# A three-helix minibinder against an RsbU N-terminal domain

Target sequence: MFGRHRRSMMRTTVMNSPTVGVYHAALLDYLLSDDESGLAHAYDLGRTGLDSGCGLLQILHVHEKALGIILDSTPVDNEIRRRVDASVKFLTEALSPFAMASNGYRDLLKTR

Starting binder sequence: SDEVVELIEEIPRLIRRIKRVRRRLYRAAQAGDDIDEEDIAEFAELLRRLIEVVERVQENFPEEFDELMAFLEAAQ

Predicted structure:
């Protein structure tokens, strides 16, 4: 009847997940270096962050905050363009394992 | 239920739309054009919708959510 534990579990999991700090640091490193090895790291974080499901939501929320910071803290328009583009590329790489899993699982659900 | 199938189908569609917005941002940067604020707003809205979809699956269809996560883990 009461859903108290569900909200408490969500907050506790988000606060204690190492995925938030690792994703944030990896994103920042990629934005500074623009090295393609950072995209491989994004993919790996997507795979490991999706193992629990809470990691996925944490990645998405961290990215949403990061976008706000980029827009608020970047004073030059063509640097804004570069950082936004790179950040979206990093995110889509991190989401690739989830996109593939969702397609496969959708196909499974349709056969049931 | 039909709702969970529809939500699961929406996930890869949202990710594809995010990739399309990114390609527009990339082309504008290559051309030296000003950033299109509407593209940034579209990305932000797609990200917000993706969060909502994932949250709805997790909250309303927890068994299917766990199966999806296990499906990904098993494919590793």
């Amino acid at each position: 009847m009461f859903g108290r534990h569900r909200r408490s579990m969500m907050r506790t999991t988000v606060m204690n997940s190492p995925t938030v700090g690792v994703y944030h640091a990896a994103l920042l490193d990629y934005l500074l270096s623009d090295d393609e090895s950072g995209l491989a790291h994004a993919y790996d974080l997507g795979r490991t962050g999706l193992d629990s499901g809470c990691g996925l939501l944490q990645i998405l929320h961290v990215h949403e905050k990061a976008l706000g910071i980029i827009l608020d803290s970047t004073p030059v328009d063509n640097e804004i363009r570069r950082r936004v583009d790179a950040s979206v590329k990093f995110l889509t790489e991190a989401l690739s394992p989830f996109a593939m899993a969702s397609n496969g699982y959708r196909d499974l659900l349709k056969t049931r | 239920s039909d709702e969970v199938v529809e939500l699961i189908e929406e996930i890869p569609r949202l990710i594809r739309r995010i990739k399309r917005v990114r390609r527009r941002l990339y082309r504008a940067a290559q051309a030296g054009d000003d950033i299109d604020e509407e593209d940034i707003a579209e990305f932000a809205e797609l990200l917000r919708r993706l969060i909502e979809v994932v949250e709805r699956v997790q909250e309303n269809f927890p068994e299917e959510f766990d199966e999806l996560m296990a499906f990904l883990e098993a494919a590793q």

The target was an Acidobacteriota protein containing a phosphoserine phosphatase RsbU N-terminal domain. Binder helix 1 ran along target residues D85 to K110, helix 2 lay against target L57, L60 and their neighbours, and helix 3 crossed target F98, A101 and Y105. The binder's first loop reached target R81.

All structures and changes in binding described here were computed, not measured. Each variant was compared with the incumbent, the best design up to that point. Substitutions always refer to the binder.

## Helices 2 and 3 and the hydrophobic centre

With I11V, D33Y and I51K, predicted affinity was much lower. The variant could not be placed reliably on the target. Binder I11 had touched target F98 and S102, and binder I51 had rested against target L60, H61 and E64. A charged lysine may have suited that partly nonpolar surface poorly.

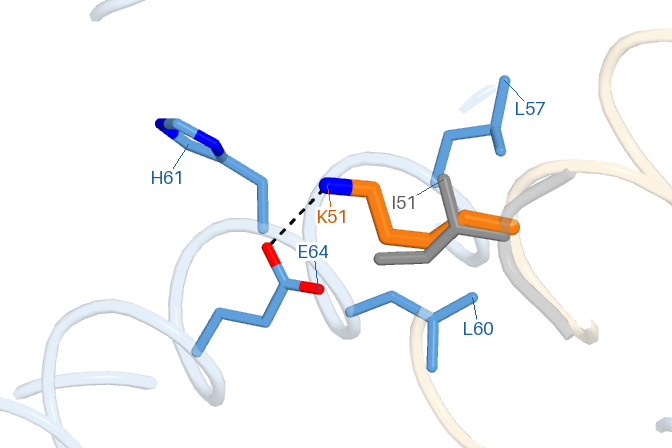
I51K near target L57, L60, H61 and E64, with the old side chain gray, the new one orange and target residues blue. Dashes in these pictures mark polar contacts in a single prediction; the discussion ignores those that don't recur across predictions.

The variant carrying L47D, Q58I and L72I ranked far lower. Binder L47 had covered target L60, H63 and E64, whereas aspartate gave up that packing and brought its negative charge near target E64, a likely penalty. Binder I72 also lost the leucine's contacts with target L50 and P97.

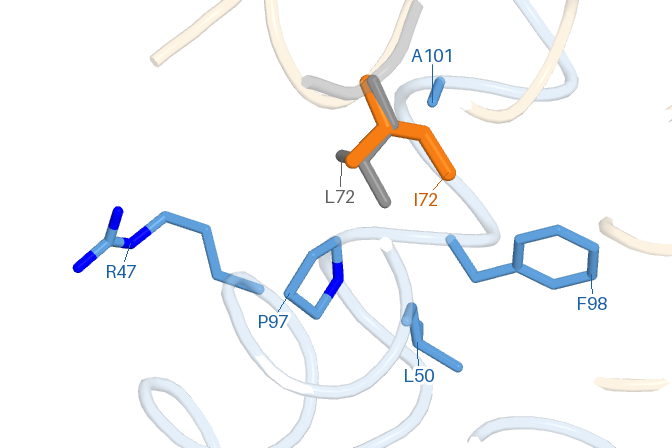
L72I beside target R47, L50, P97, F98 and A101.

Together, E9R, L68I and F71E were predicted to impair binding severely. No dependable pose emerged. Arginine reversed the charge that had paired with target K110, glutamate replaced a ring lying over target A101 and G104, and isoleucine reshaped the contact with target F98. Any of these could have contributed.

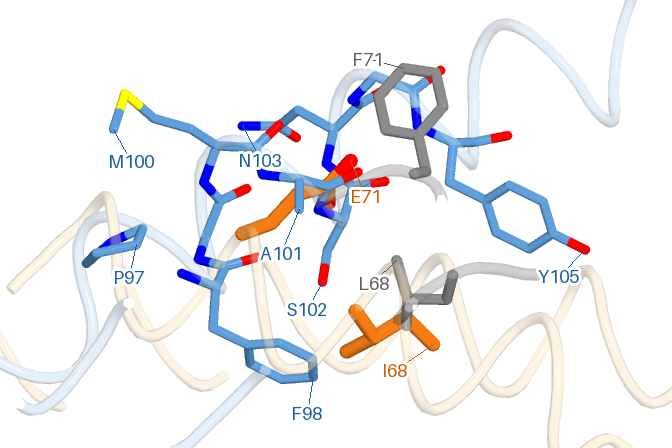
L68I and F71E, laid onto the earlier design's pose, near target F98, A101, G104 and Y105.

K19R, F71M and L72Y left predicted binding essentially unchanged, and the incumbent stayed. Arginine kept the contact with target T92, and methionine lay against target G104 and Y105. Tyrosine retained the leucine's partners and added a hydrogen bond to the backbone of target G46, without net benefit in this combination.

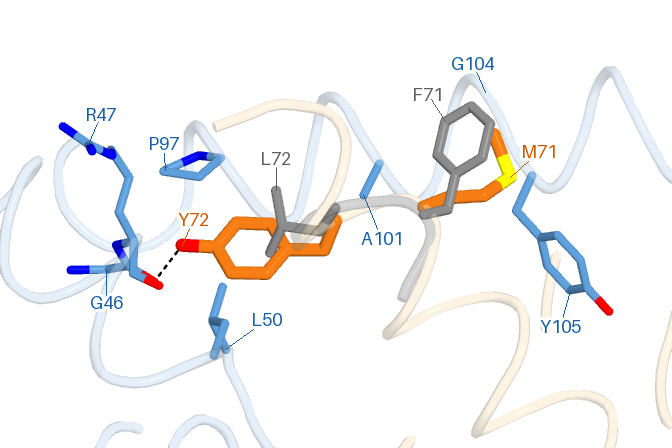
L72Y and F71M near target G46, L50, P97, A101, G104 and Y105.

Predicted binding was much weaker with I35Y, L68I and L72F. Both new rings reached additional target residues, but binder position 68 lost target F98, and the salt bridge from binder E9 to target K110 disappeared. Isoleucine branches close to the backbone and may have lacked leucine's reach.

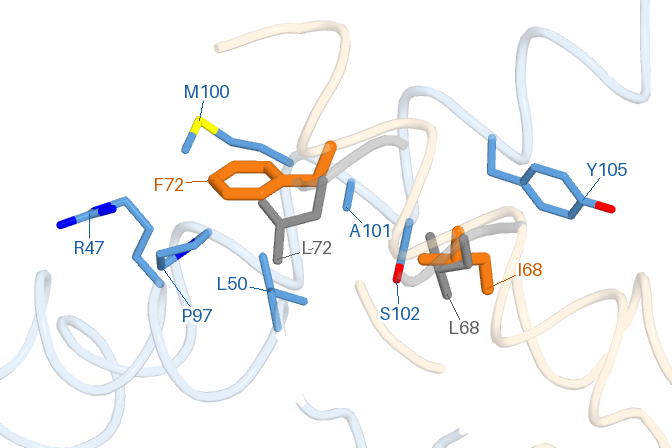
L72F and L68I beside target R47, L50, P97, A101 and Y105.

P12V, L47F and L68I ranked far below the incumbent. The complex was too uncertain to interpret. Phenylalanine might have crowded the space beside target L60 and H63, but L68I was again present, so the cause remained open.

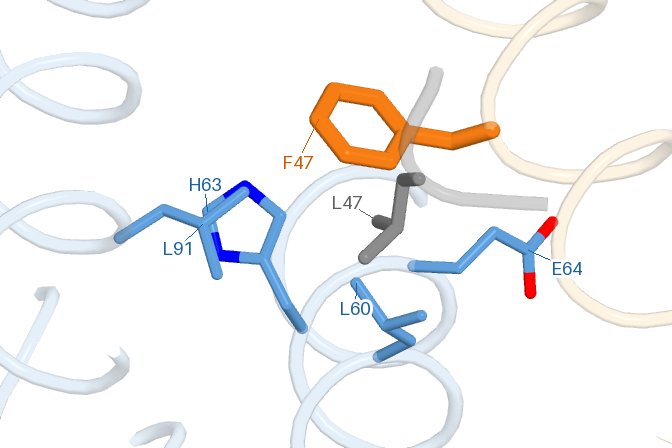
L47F near target L60, H63, E64 and L91.

## The outer contacts and helix 1

Y26S, F65V and Q76E gave a much lower predicted affinity. Serine formed a hydrogen bond to target D85, and glutamate traded hydrogen bonds with target R47 and D51 for a salt bridge to R47. However, valine scarcely reached target G53, and binder I11, V54 and L68 all lost target F98. The polar gains apparently could not replace that packing.

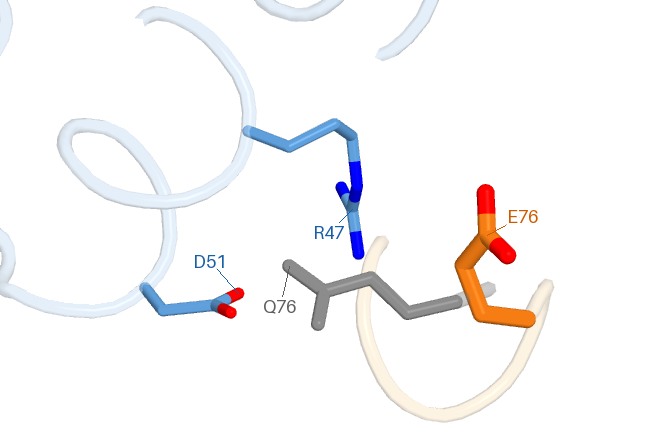
Q76E beside target R47 and D51.

The combination of I35W, V54I and E67W was predicted to impair binding greatly. Although larger than valine, isoleucine kept only target L57, losing L56 and F98. Tryptophan at binder position 67 still touched target Y105 and R112, but lacked the glutamate's hydrogen bond and salt bridge to them.

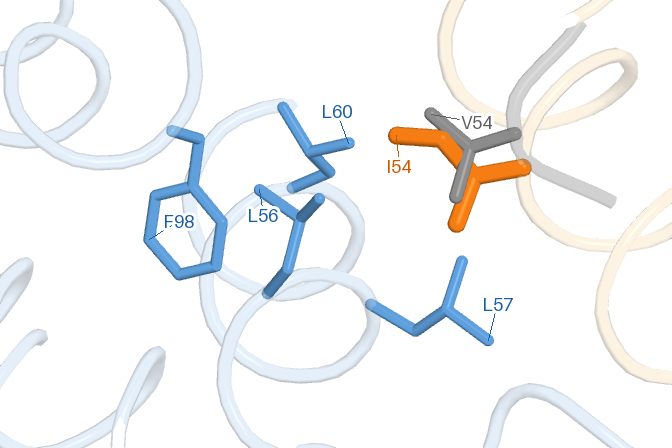
V54I near target L56, L57, L60 and F98.

K19Y, M69L and A74R were predicted to improve binding, and this variant became the incumbent. Tyrosine preserved the contact with target T92 and added a hydrogen bond to its backbone. Leucine kept target G53 but released F98, which binder I15 now touched. Binder R74 made no lasting contact. The tyrosine offered a plausible explanation, although it was not tested alone.

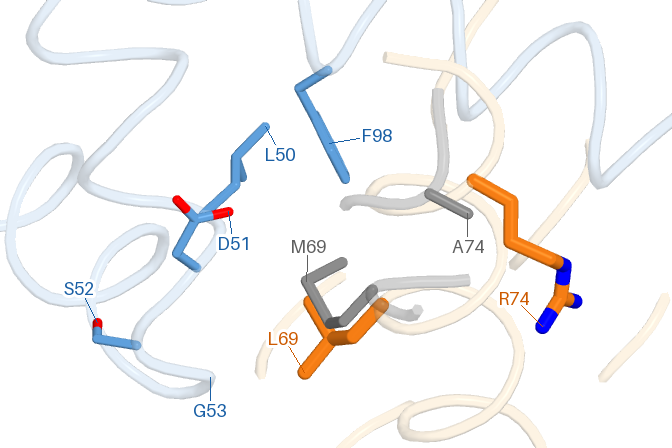
M69L and A74R, with target L50, D51, G53 and F98.

Y19Q, D33T and D34E ranked far lower than the new incumbent. Glutamine touched target T92 without the tyrosine's hydrogen bond. In the binder loop, T33 preserved a backbone hydrogen bond to target R81, while E34 lost one. Binder I15 also left target F98, suggesting that helix 1 had shifted.

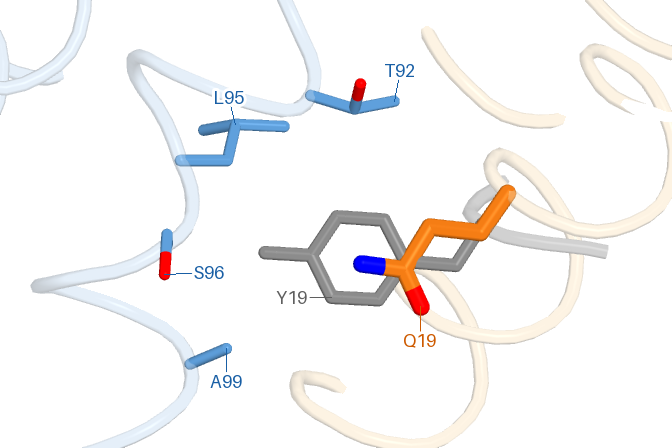
Y19Q near target T92, L95, S96 and A99.

With I18M, Y19R and L72Y, predicted affinity was about the same, and nothing was carried forward. Methionine reached target L95, and arginine hydrogen-bonded to target S96 instead of the T92 backbone. Binder Y72 gained target R47 but left F98 and A101. These exchanges may have cancelled out.

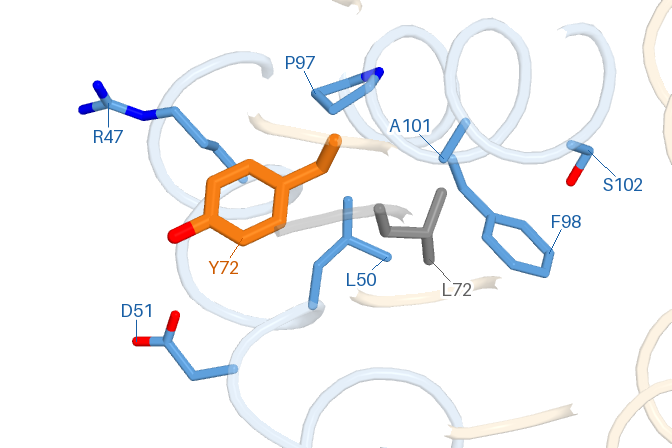
L72Y beside target R47, L50, F98 and A101.

I8V, I35L and F71A made predicted binding much weaker. Valine retained target Y105, R106 and L109, whereas leucine exchanged target V84 for I80. Binder F71 had spanned target A101, G104, Y105 and L108, a surface that alanine left almost bare. Binder R22 also lost its polar bonds to target K89, T92 and E93.

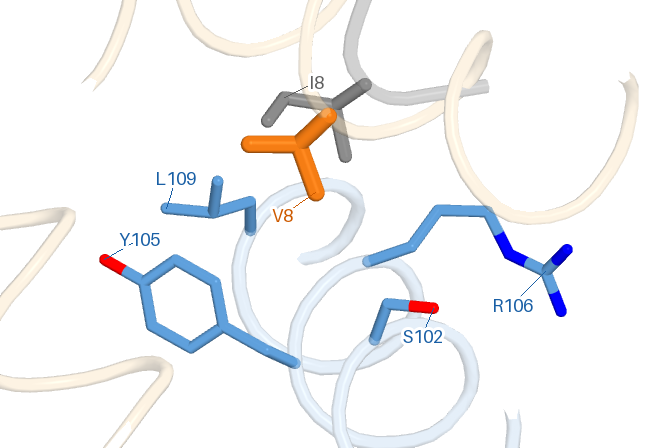
I8V near target S102, Y105, R106 and L109.

The variant with P12I, R22E and Q58E ranked level with the incumbent and was not kept. Isoleucine touched target S102, N103 and R106, as proline had. Binder E22 stayed against target V88, K89 and T92 but lost the arginine's hydrogen bonds and its salt bridge to target E93. Those bonds were evidently dispensable in this combination.

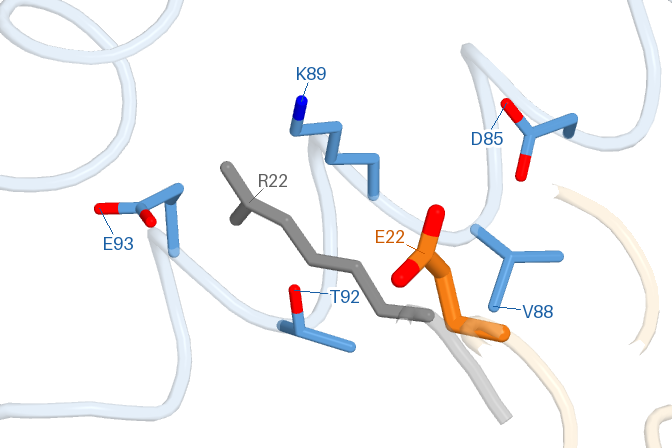
R22E among target D85, V88, K89, T92 and E93.

Predicted affinity was far lower for I15V, D34Q and E73D. The shorter valine touched target L95 and A99 but no longer F98. Glutamine lost the backbone hydrogen bond to target R81, and aspartate left a negative charge near target D51, so the likely repulsion there persisted.

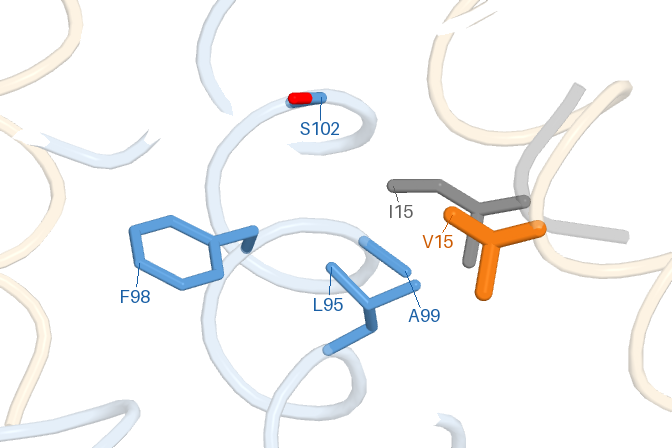
I15V beside target L95, F98, A99 and S102.

## The flanks of the target's F98–Y105 patch

D34E, E55Y and E64M were predicted to impair binding strongly. Binder E34 lost target R81, and tyrosine kept target L57 but forfeited a hydrogen bond to target H61. Methionine touched target Y105 and L109 without the former backbone hydrogen bond to Y105. The added nonpolar surface apparently did not compensate.

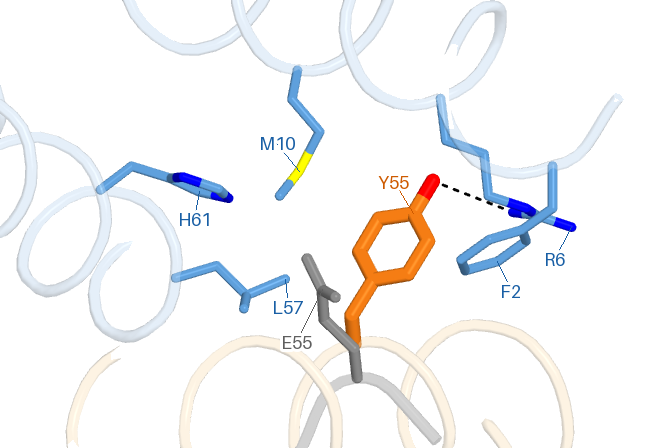
E55Y near target L57 and H61.

D33E, L50A and L72K ranked much lower. Binder E33 retained its bond to target R81, alanine still touched target L60, and lysine gained hydrogen bonds to the backbone of target G46 and R47. These contacts explained little, although binder I11 and I15 both lost target F98.

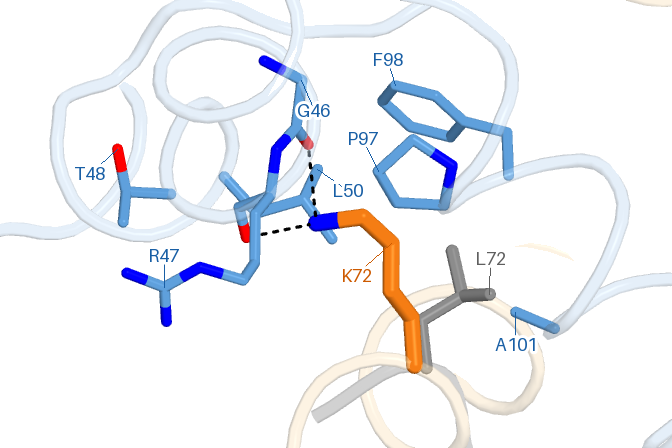
L72K beside target G46, R47, L50, P97, F98 and A101.

For I8A, E9P and L50F, predicted binding was far weaker. No binding mode could be assigned with confidence. Alanine removed most of a side chain that had met target Y105, R106 and L109. Proline could have distorted helix 1, and phenylalanine may have been too bulky beside target L60.

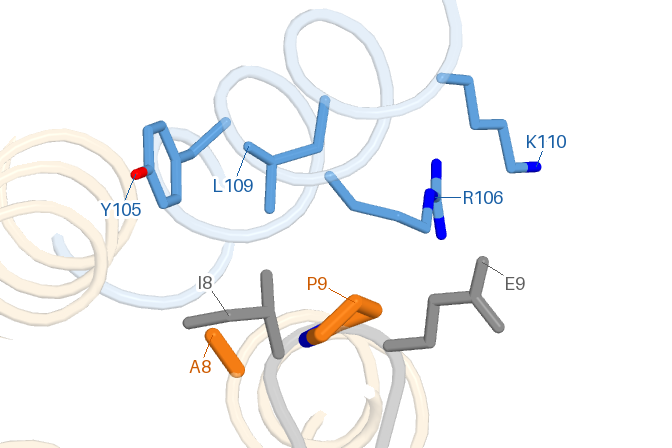
I8A and E9P, laid onto the earlier design's pose, near target Y105, R106, L109 and K110.

With V5L, P12V and L72Y, predicted affinity was higher, and the variant replaced the incumbent. Leucine reached target L109 and K110, where valine had made no stable contact, and binder V12 kept the proline's partners. Binder Y72 now hydrogen-bonded to target Y43 and lay against target R47, L50, P97 and M100. Because L72Y had also appeared in neutral variants, and P12V in a much poorer one, the gain may have depended on V5L or on the combination.

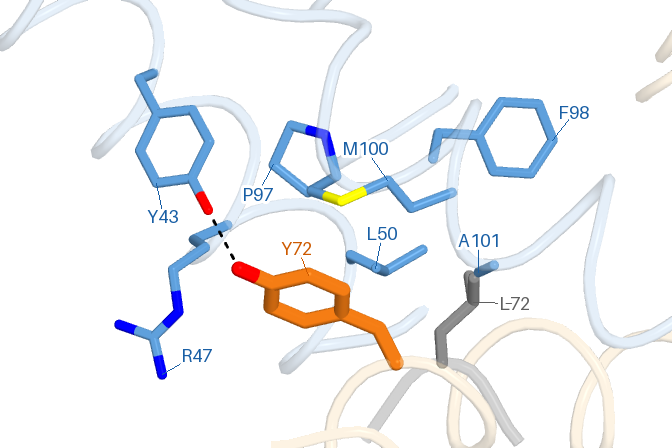
L72Y among target Y43, R47, L50, P97 and M100.

I51L, L68V and L69A ranked far lower. The pose was unreliable. Binder L68 had been enclosed by target F98, A101, S102 and Y105, and binder L69 had met target L50 and G53. Shortening both probably left a gap, while I51L altered the shape facing target L60.

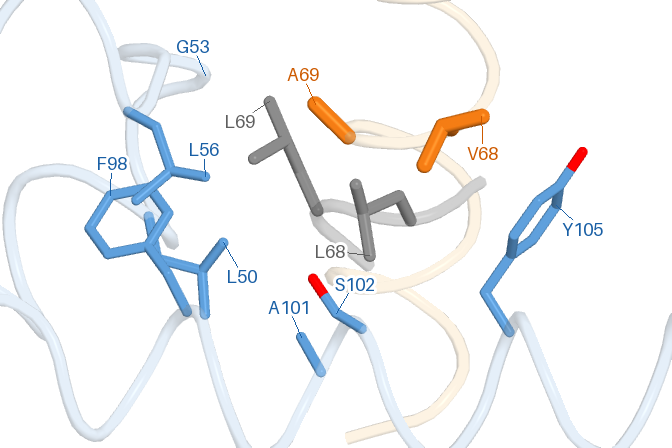
L68V and L69A near target L50, G53, F98, A101, S102 and Y105.

## What the target wants from a binder

The best design carried V5L, P12V, K19Y, M69L, L72Y and A74R. It ranked far higher than the start, with a confidently modelled interface.

Final binder sequence: SDEVLELIEEIVRLIRRIYRVRRRLYRAAQAGDDIDEEDIAEFAELLRRLIEVVERVQENFPEEFDELLAFYERAQ

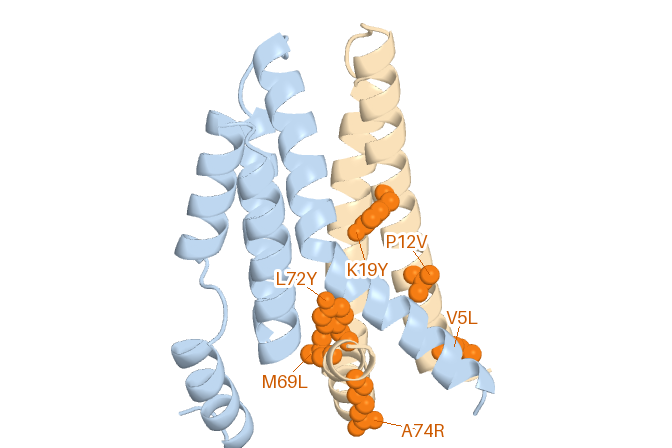
The final complex, with the target pale blue, the binder pale orange and side chains that differ from the start as orange spheres.

Since substitutions always came in groups, the preferences at single positions were inferences. The predictions favoured nonpolar cover of target F98 by binder I11, I15, V54 and L68, with I8 and F71 flanking target Y105. Every variant that replaced binder L68 with isoleucine or valine ranked far lower. On helix 2, they favoured aliphatic side chains at positions 47, 50 and 51, facing target L60, H63, L95 and their neighbours.

Toward the edges, the predictions favoured leucine at binder position 5 to reach target L109, and tyrosines at 19 and 72 that combined packing with hydrogen bonds. Binder glutamates at 9, 55 and 67 complemented target R106 and K110, H61, and R112, respectively. Binder positions 12 and 22 appeared more tolerant. The changes to avoid were charges at binder positions 47, 51 and 71, shortened side chains around target F98 and Y105, and polar bonds gained at the expense of central packing.